# An antibody Fv against UPF0147 protein Kcr_1432

The starting design was an antibody Fv that sat across a loop and the adjoining helix of UPF0147 protein Kcr_1432, from the TACK group. All structures and binding outcomes here were computed, not measured.

Target sequence: MVTKKSEKIKEYEALLSEAIQRLDRISQDRSVPRNIRRATTEAIEVLRDERNSYGVRSNKAISILNDIVNDINMPFPTRSEILLIVGLLEKIKD

Starting design: VH: EVQLVQSGAEVKKPGESLKISCKGSGYTFTRYFIGWVRQMPGKGLEWMGIIAPLDSKTRYSPSFQGQVTISADKSITTAYLQWSSLKASDTAMYYCARHEIQEIIGFDYWGQGTLVTVSS VL: DIVMTQTPLSSPVTLGQPASISCRSSQSLLDSGGFNWVSWLQQRPGQPPRLLIYKASNRFSGVPDRFSGSGAGTDFTLKISRVEAEDVGVYYCMQLDQYPLTFGGGTKVEIK

The two are predicted to dock like this:
Amino acid sequence: MVTKKSEKIKEYEALLSEAIQRLDRISQDRSVPRNIRRATTEAIEVLRDERNSYGVRSNKAISILNDIVNDINMPFPTRSEILLIVGLLEKIKD
Amino acid sequence: EVQLVQSGAEVKKPGESLKISCKGSGYTFTRYFIGWVRQMPGKGLEWMGIIAPLDSKTRYSPSFQGQVTISADKSITTAYLQWSSLKASDTAMYYCARHEIQEIIGFDYWGQGTLVTVSS
Amino acid sequence: DIVMTQTPLSSPVTLGQPASISCRSSQSLLDSGGFNWVSWLQQRPGQPPRLLIYKASNRFSGVPDRFSGSGAGTDFTLKISRVEAEDVGVYYCMQLDQYPLTFGGGTKVEIK
Repeated sequence: MVTKKSEKIKEYEALLSEAIQRLDRISQDRSVPRNIRRATTEAIEVLRDERNSYGVRSNKAISILNDIVNDINMPFPTRSEILLIVGLLEKIKD
Repeated sequence: EVQLVQSGAEVKKPGESLKISCKGSGYTFTRYFIGWVRQMPGKGLEWMGIIAPLDSKTRYSPSFQGQVTISADKSITTAYLQWSSLKASDTAMYYCARHEIQEIIGFDYWGQGTLVTVSS
Repeated sequence: DIVMTQTPLSSPVTLGQPASISCRSSQSLLDSGGFNWVSWLQQRPGQPPRLLIYKASNRFSGVPDRFSGSGAGTDFTLKISRVEAEDVGVYYCMQLDQYPLTFGGGTKVEIK
């Protein structure tokens, strides 16, 4: 049985999957400072925590990313990517 | 109107200290980094470093680390570049420029420059 | 450090003719999102630098459409389709991919 909630869950899983993929690329990028790479790993962990709803996972990850988004040591392309990831996660409203 | 207004030209002797300023107006100062750029007479541009005025954290070019201090006072929307002991080789034009944190359009507006002349 | 190499050093141009300035980076400036982190600046005589092009090909606000940027990876070009008297000055490329931020050596455009 396919419902509107089932299609919404597919949308949220796609958004989470894309966000995790992008975060993982940052976590592996040695030109990115350690504290920032650690924050992206932490964000991935909260996004994968199935004990929480999609909305709770999203909000926790956004909070982690917002704490580092103004870090002066973050390379400019990395900052652009973090802001894109936050935008993806903000689409998750449950 | 976005403006970055720098302090006036300076004539100094070797060994003297100096602090020059860059005052931003017409925008939300803490949403932008401020960068400093040196242009030696007849030469190109050199990036010196950058500051986040919100938390005063800095990143320096290796060539300038330990040679200058970059600071900011967000309450008066002003960034500073300072030397504790000037050298003749510090003779140059110094520019500030802003870098948008969230739109990622780097160095979109520049100050008018501050000419620093260091001679005996 | 990323080295930015500009050519030519000087570009004398007949008024109304095109000018083309090349910038090569020592490593790719392309990010995972498909953006190239290079800007082009113009410095007219006696003036501060002015942003012309960001992210390789985007014209900044107020920049005439005779200025265009192109390229990807390590090779970038600034073109002026028809040089005007007001275009005299020195043009710099700048990479924003990694700290320290670095500039090309500059290209002087002048009317011959």

Numbering is sequential along each chain, without an antibody scheme. Target Phe76 lay among heavy-chain Phe33 and His99 and light-chain Trp37, Leu96, Tyr99 and Leu101. In the target's loop, Ile72 rested against heavy-chain Phe33 and Ile50, and Asn73 hydrogen-bonded to heavy-chain Arg59. Each mutant was made from and compared with the template, meaning the best design so far.

## The central contacts and the light-chain rim

Glutamate in place of heavy-chain Phe33, with alanine in place of light-chain Trp37, made predicted binding far weaker. The phenylalanine had lain against target Ile72, Phe76 and Arg79, and the tryptophan against target Phe76, Pro77 and Ser80. The mutant could not be placed reliably, plausibly because so much aromatic surface was gone.

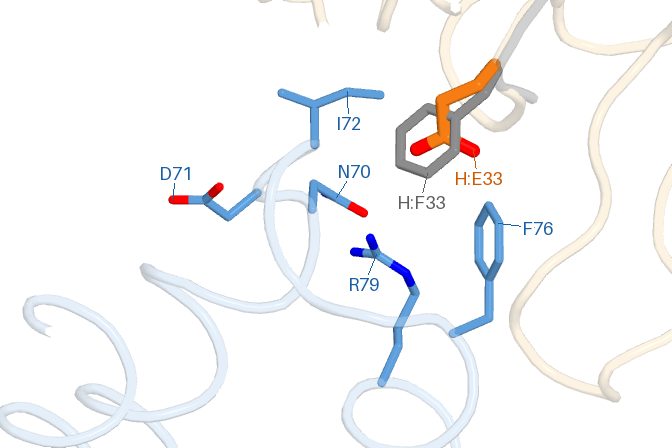
Glutamate (orange) in place of heavy-chain Phe33 (gray), overlaid on the template's pose, with target Ile72, Phe76 and Arg79 in blue. These views use one predicted model apiece and draw its polar contacts as dashes; a bond that most other predictions lack is treated as absent in the text.

Arginine in place of heavy-chain Ile50 was predicted to impair binding severely. The isoleucine had made a nonpolar contact with target Ile72, and the mutant gave no dependable pose. A long, charged side chain probably suited that spot poorly.

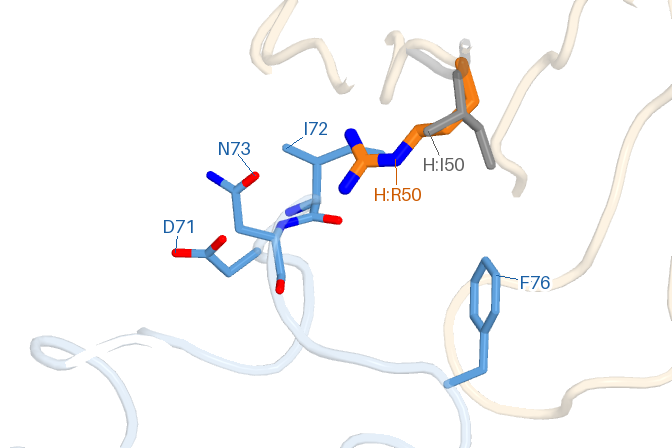
Arginine in place of heavy-chain Ile50, overlaid on the template's pose near target Asp71, Ile72 and Asn73.

Asparagine in place of heavy-chain Ala52, with valine in place of heavy-chain Ile104, was computed to be favorable, and this mutant became the template. Where alanine had only grazed the target's loop, the asparagine amide hydrogen-bonded to the backbone of target Asn70. Valine kept isoleucine's contact with target Ser80 and also met Phe76. Either edit could account for the gain.

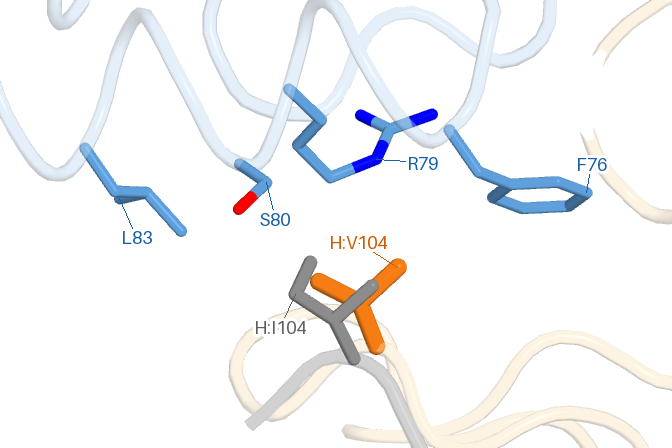
Valine in place of heavy-chain Ile104, beside target Phe76, Arg79 and Ser80.

A mutant with serine in place of light-chain Gly33 and leucine in place of light-chain Phe35 was predicted to bind more tightly, and both edits were kept. Glycine had scarcely reached target Glu81, whereas serine, whose hydroxyl can both donate and accept, hydrogen-bonded to target Arg22 and Glu81. Leucine brushed target Ser80, where phenylalanine had made no lasting contact. The backbone of heavy-chain Ile101 also gained a hydrogen bond to target Arg79.

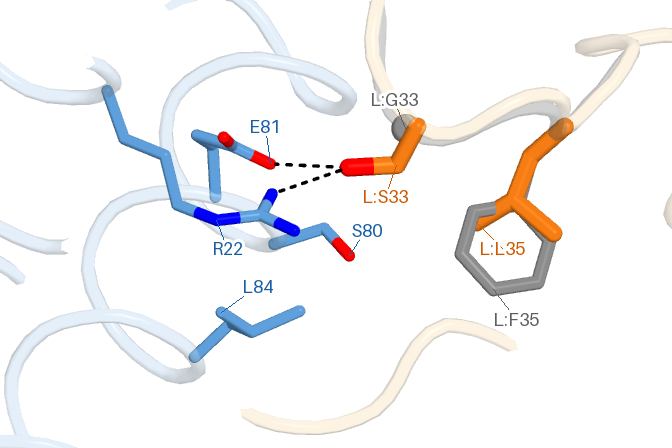
Serine and leucine in place of light-chain Gly33 and Phe35, near target Arg22, Ser80 and Glu81.

With isoleucine in place of heavy-chain Thr58 and phenylalanine in place of light-chain Trp37, predicted binding was weaker. Threonine and isoleucine alike only skimmed target Ile72. The smaller ring retained target Pro77 and Ser80 but lost Phe76, and light-chain Ser33 lost its hydrogen bonds. Tryptophan's broad ring may have helped seat this whole edge.

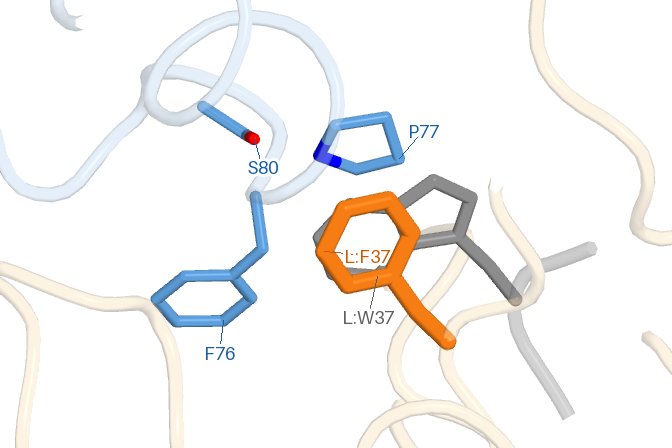
Phenylalanine in place of light-chain Trp37, with target Phe76, Pro77 and Ser80.

## Along the target's helices

Methionine in place of heavy-chain Phe33, with valine in place of light-chain Asp97, was far inferior by the score. Methionine held target Ile72 but not Phe76 or Arg79, while valine, like aspartate, grazed target Pro75 and Pro77. Heavy-chain Ile101 lost its bond to target Arg79, and light-chain Tyr99 its packing against target Asn73. A flexible chain may have been a poor substitute for a flat ring.

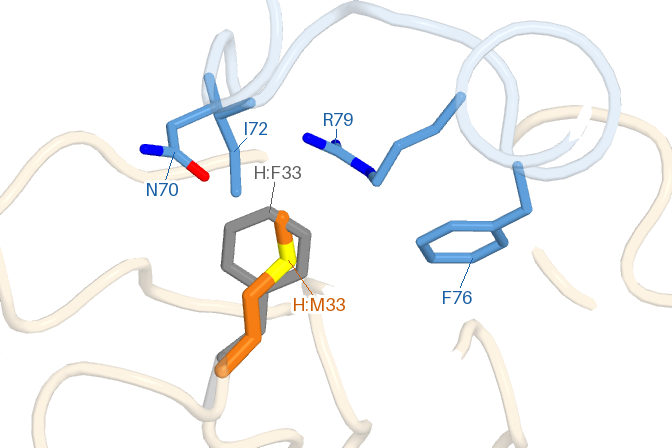
Methionine in place of heavy-chain Phe33, near target Ile72, Phe76 and Arg79.

Glycine in place of light-chain Ser32 and valine in place of light-chain Leu96 left predicted binding about the same, so the template stood. Glycine gave up most of serine's contact with target Arg25, and valine touched target Phe76 and Pro77 as lightly as leucine did in this template.

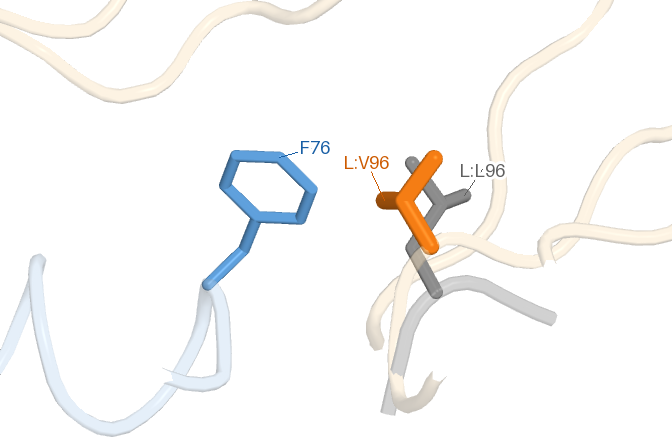
Valine in place of light-chain Leu96, beside target Phe76.

Glycine in place of heavy-chain Ile101 was predicted to improve binding and was carried forward. Packing against target Asn70 disappeared, while the backbone hydrogen bond to target Arg79 remained. These contacts do not explain the gain, though glycine's flexibility may have eased the loop's fit.

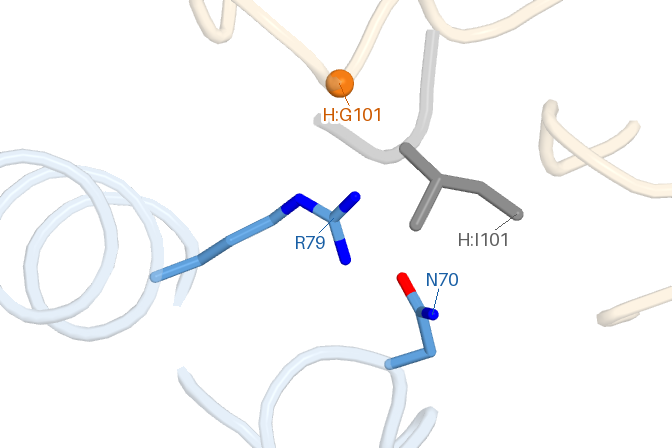
Glycine in place of heavy-chain Ile101, with target Asn70 and Arg79.

Lysine in place of heavy-chain Gly101, with glutamine in place of light-chain Ser33, was computed to be unfavorable. Lysine lost the backbone bond to target Arg79 and brought a positive charge near that arginine. Glutamine traded serine's hydrogen bonds to target Arg22 and Glu81 for a bond to Ser80 and packing against Glu81. Light-chain Ser32 picked up a bond to target Glu81, apparently without making up the difference.

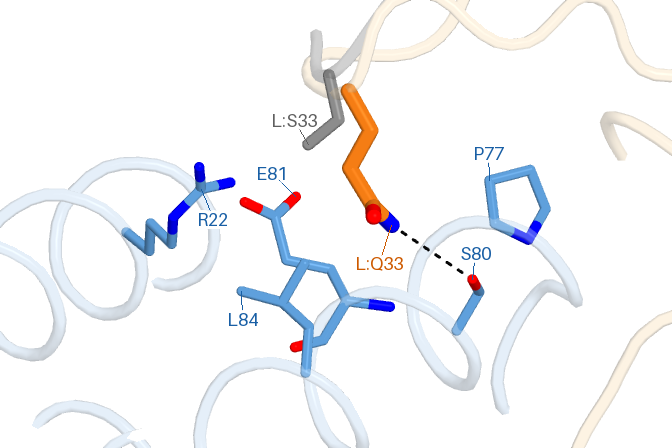
Glutamine in place of light-chain Ser33, near target Arg22, Ser80 and Glu81.

A mutant with glycine in place of light-chain Ser32 and asparagine in place of light-chain Ser33 was roughly level by the score and was not adopted. Glycine shed only a faint contact with target Arg25. Asparagine preserved the hydrogen bonds to target Arg22 and Glu81, suggesting that another small, neutral polar group could serve.

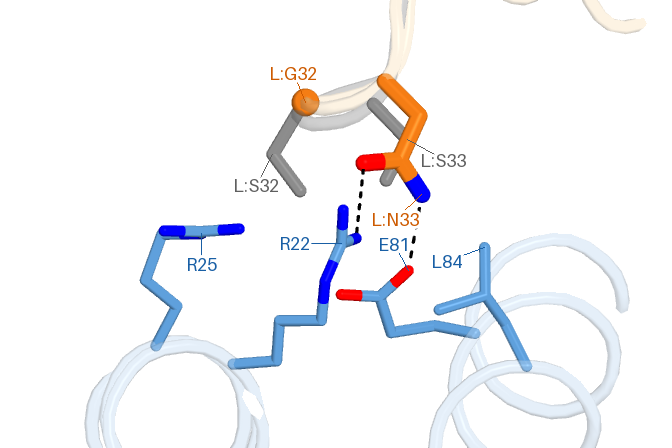
Glycine and asparagine in place of light-chain Ser32 and Ser33, with target Arg22, Arg25 and Glu81.

Tryptophan in place of heavy-chain Val104 made predicted binding much weaker. It covered target Phe76, Arg79 and Ser80, as valine had, and reached Leu83 too, but heavy-chain Gly101 lost its backbone bond to target Arg79. The bulky ring probably displaced the loop, so wider contact need not mean a better fit.

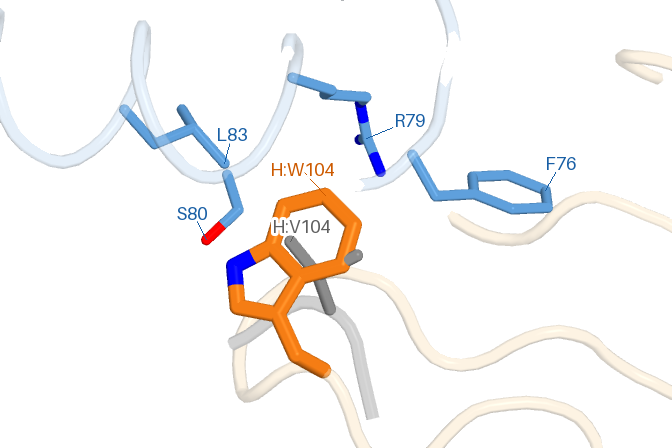
Tryptophan in place of heavy-chain Val104, beside target Phe76, Arg79, Ser80 and Leu83.

## The target's loop and charged edge

Serine in place of heavy-chain Phe33 was computed to be strongly unfavorable. In this template the ring had spanned target Asn70, Ile72 and Phe76, and without it no trustworthy pose emerged. Because this edit came alone, it gave the clearest evidence that the position called for a large nonpolar side chain.

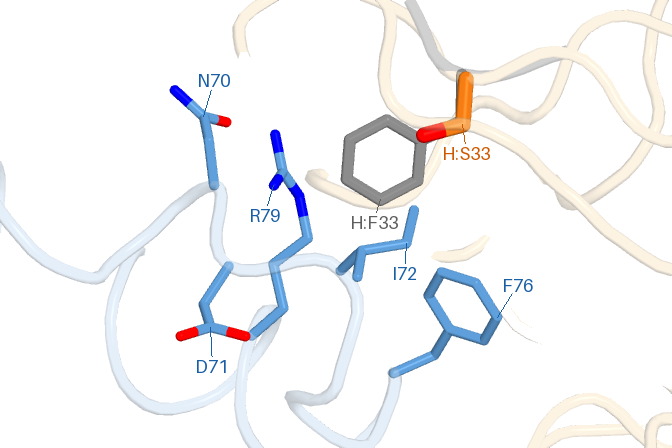
Serine in place of heavy-chain Phe33, overlaid on the template's pose near target Asn70, Ile72 and Phe76.

With asparagine in place of light-chain Ser32 and threonine in place of light-chain Tyr99, the Fv was predicted to bind far more weakly. Neither new residue held a steady contact. Serine had merely brushed target Arg25, but tyrosine had hydrogen-bonded to the backbone of target Ile72 and lain against Asn73 and Phe76, making its loss the likelier cause.

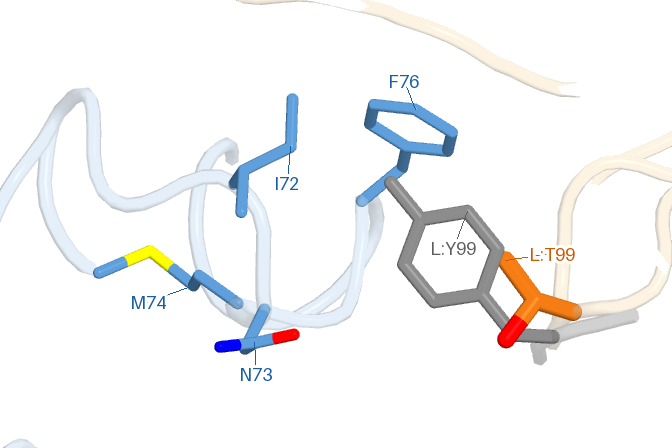
Threonine in place of light-chain Tyr99, with target Ile72, Asn73 and Phe76.

Tyrosine in place of heavy-chain Asn52, with arginine in place of heavy-chain Gln102, was inferior by the score. Tyrosine packed against and hydrogen-bonded to target Asn70, but asparagine's bond to that residue's backbone was gone. Arginine, like glutamine, hardly met target Leu83. Heavy-chain Phe33 gained contact with target Arg79 while heavy-chain Gly101 lost its bond there, so the backbone bonds may have mattered more than the added packing.

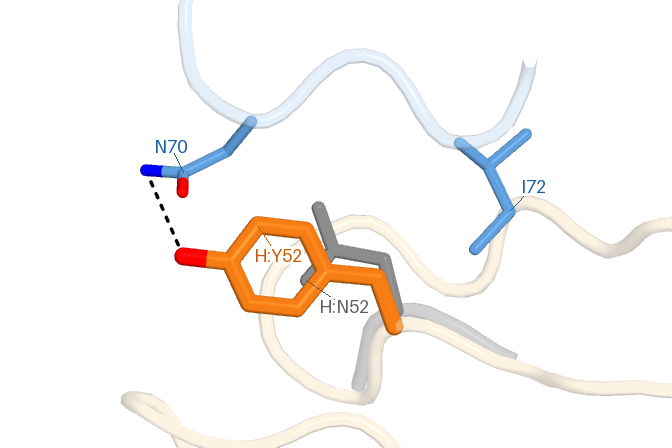
Tyrosine in place of heavy-chain Asn52, near target Asn70 and Ile72.

Aspartate in place of light-chain Ser33, with threonine in place of light-chain Asp97, was predicted to impair binding greatly. The new aspartate replaced serine's hydrogen bonds with salt bridges to target Arg22 and Arg25, but sat close to the negative target Glu81. Repulsion may have outweighed attraction. Threonine kept the faint contacts with target Pro75 and Pro77, yet it cannot be cleared, since both mutants lacking light-chain Asp97 fared badly.

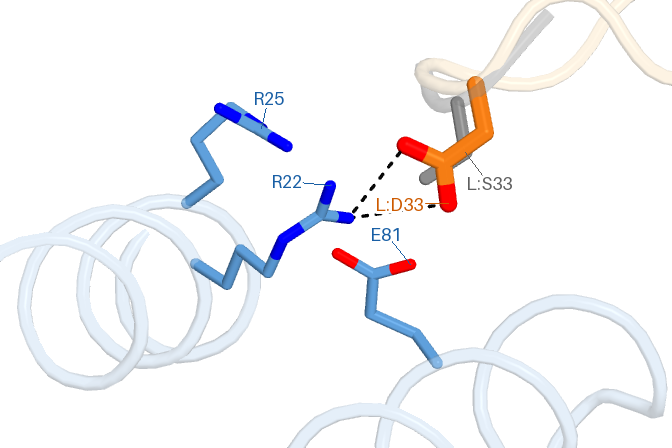
Aspartate in place of light-chain Ser33, among target Arg22, Arg25 and Glu81.

## The third heavy-chain loop

Valine in place of heavy-chain His99, with isoleucine in place of heavy-chain Gly101, gave stronger predicted binding and a new template. Valine lay against target Phe76 as histidine had, and isoleucine packed against target Arg79 instead of bonding through its backbone. Heavy-chain Phe33 exchanged target Phe76 for Arg79, and light-chain Ser32 settled against target Arg25. Since glycine had earlier outscored isoleucine, the nonpolar valine may have supplied the gain or changed what suited the loop.

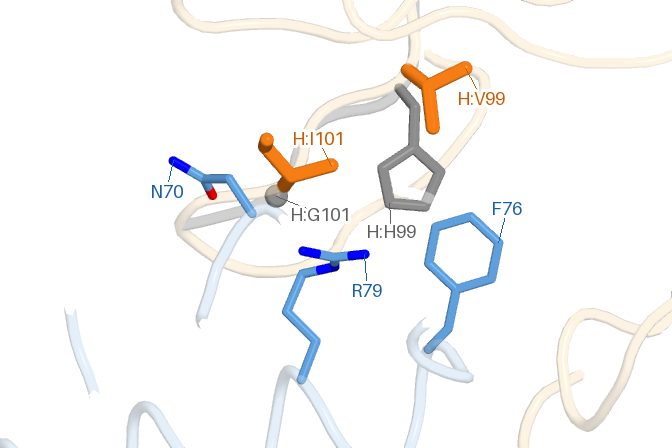
Valine and isoleucine in place of heavy-chain His99 and Gly101, with target Asn70, Phe76 and Arg79.

Tyrosine in place of heavy-chain Val104, with serine in place of light-chain Trp37, was computed to be highly unfavorable. Tyrosine hydrogen-bonded to the target backbone at Phe76 and Ser80 but lost valine's packing against Arg79. Serine kept none of tryptophan's contacts, and light-chain Ser32 and Ser33 loosened from target Arg25 and Arg22. Crowding on one side and a gap on the other could both have contributed.

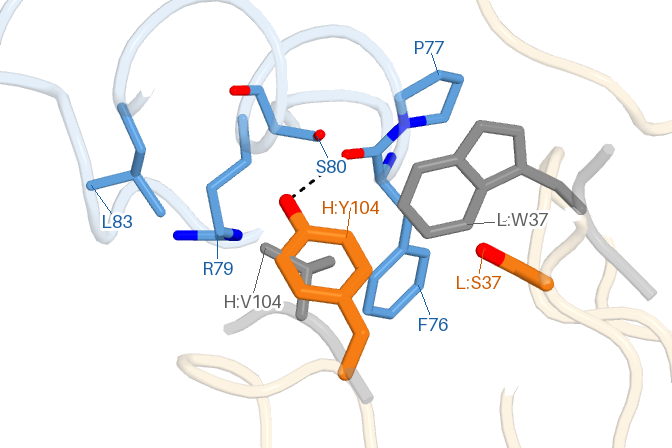
Tyrosine in place of heavy-chain Val104 and serine in place of light-chain Trp37, near target Phe76, Pro77, Arg79 and Ser80.

## The whole interface

The best design was the last template, far superior to the start by the score and with a confidently modelled interface. It carried heavy-chain Asn52, Val99 and Val104 and light-chain Ser33 and Leu35, with heavy-chain Ile101 back as it began.

Final design: VH: EVQLVQSGAEVKKPGESLKISCKGSGYTFTRYFIGWVRQMPGKGLEWMGIINPLDSKTRYSPSFQGQVTISADKSITTAYLQWSSLKASDTAMYYCARVEIQEVIGFDYWGQGTLVTVSS VL: DIVMTQTPLSSPVTLGQPASISCRSSQSLLDSSGLNWVSWLQQRPGQPPRLLIYKASNRFSGVPDRFSGSGAGTDFTLKISRVEAEDVGVYYCMQLDQYPLTFGGGTKVEIK

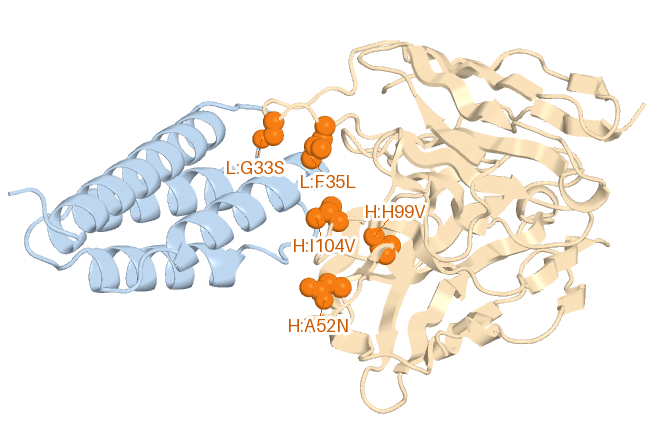
The final complex, with the target pale blue, the binder pale orange and side chains that differ from the start as orange spheres.

The predictions favored a nonpolar cradle for target Ile72, Phe76 and Pro77. Aromatic rings at heavy-chain 33 and light-chain 37 and 99 carried it, supported by aliphatic side chains at heavy-chain 50, 99 and 104. At the edges they favored small, neutral hydrogen-bonding groups: asparagine at heavy-chain 52 for the backbone of target Asn70, and serine or asparagine at light-chain 33 for target Arg22 and Glu81. They argued against shrinking the aromatic anchors, putting charge against target Ile72, crowding heavy-chain 104 with a large ring and, less certainly, placing an acid beside target Glu81 or replacing light-chain Asp97.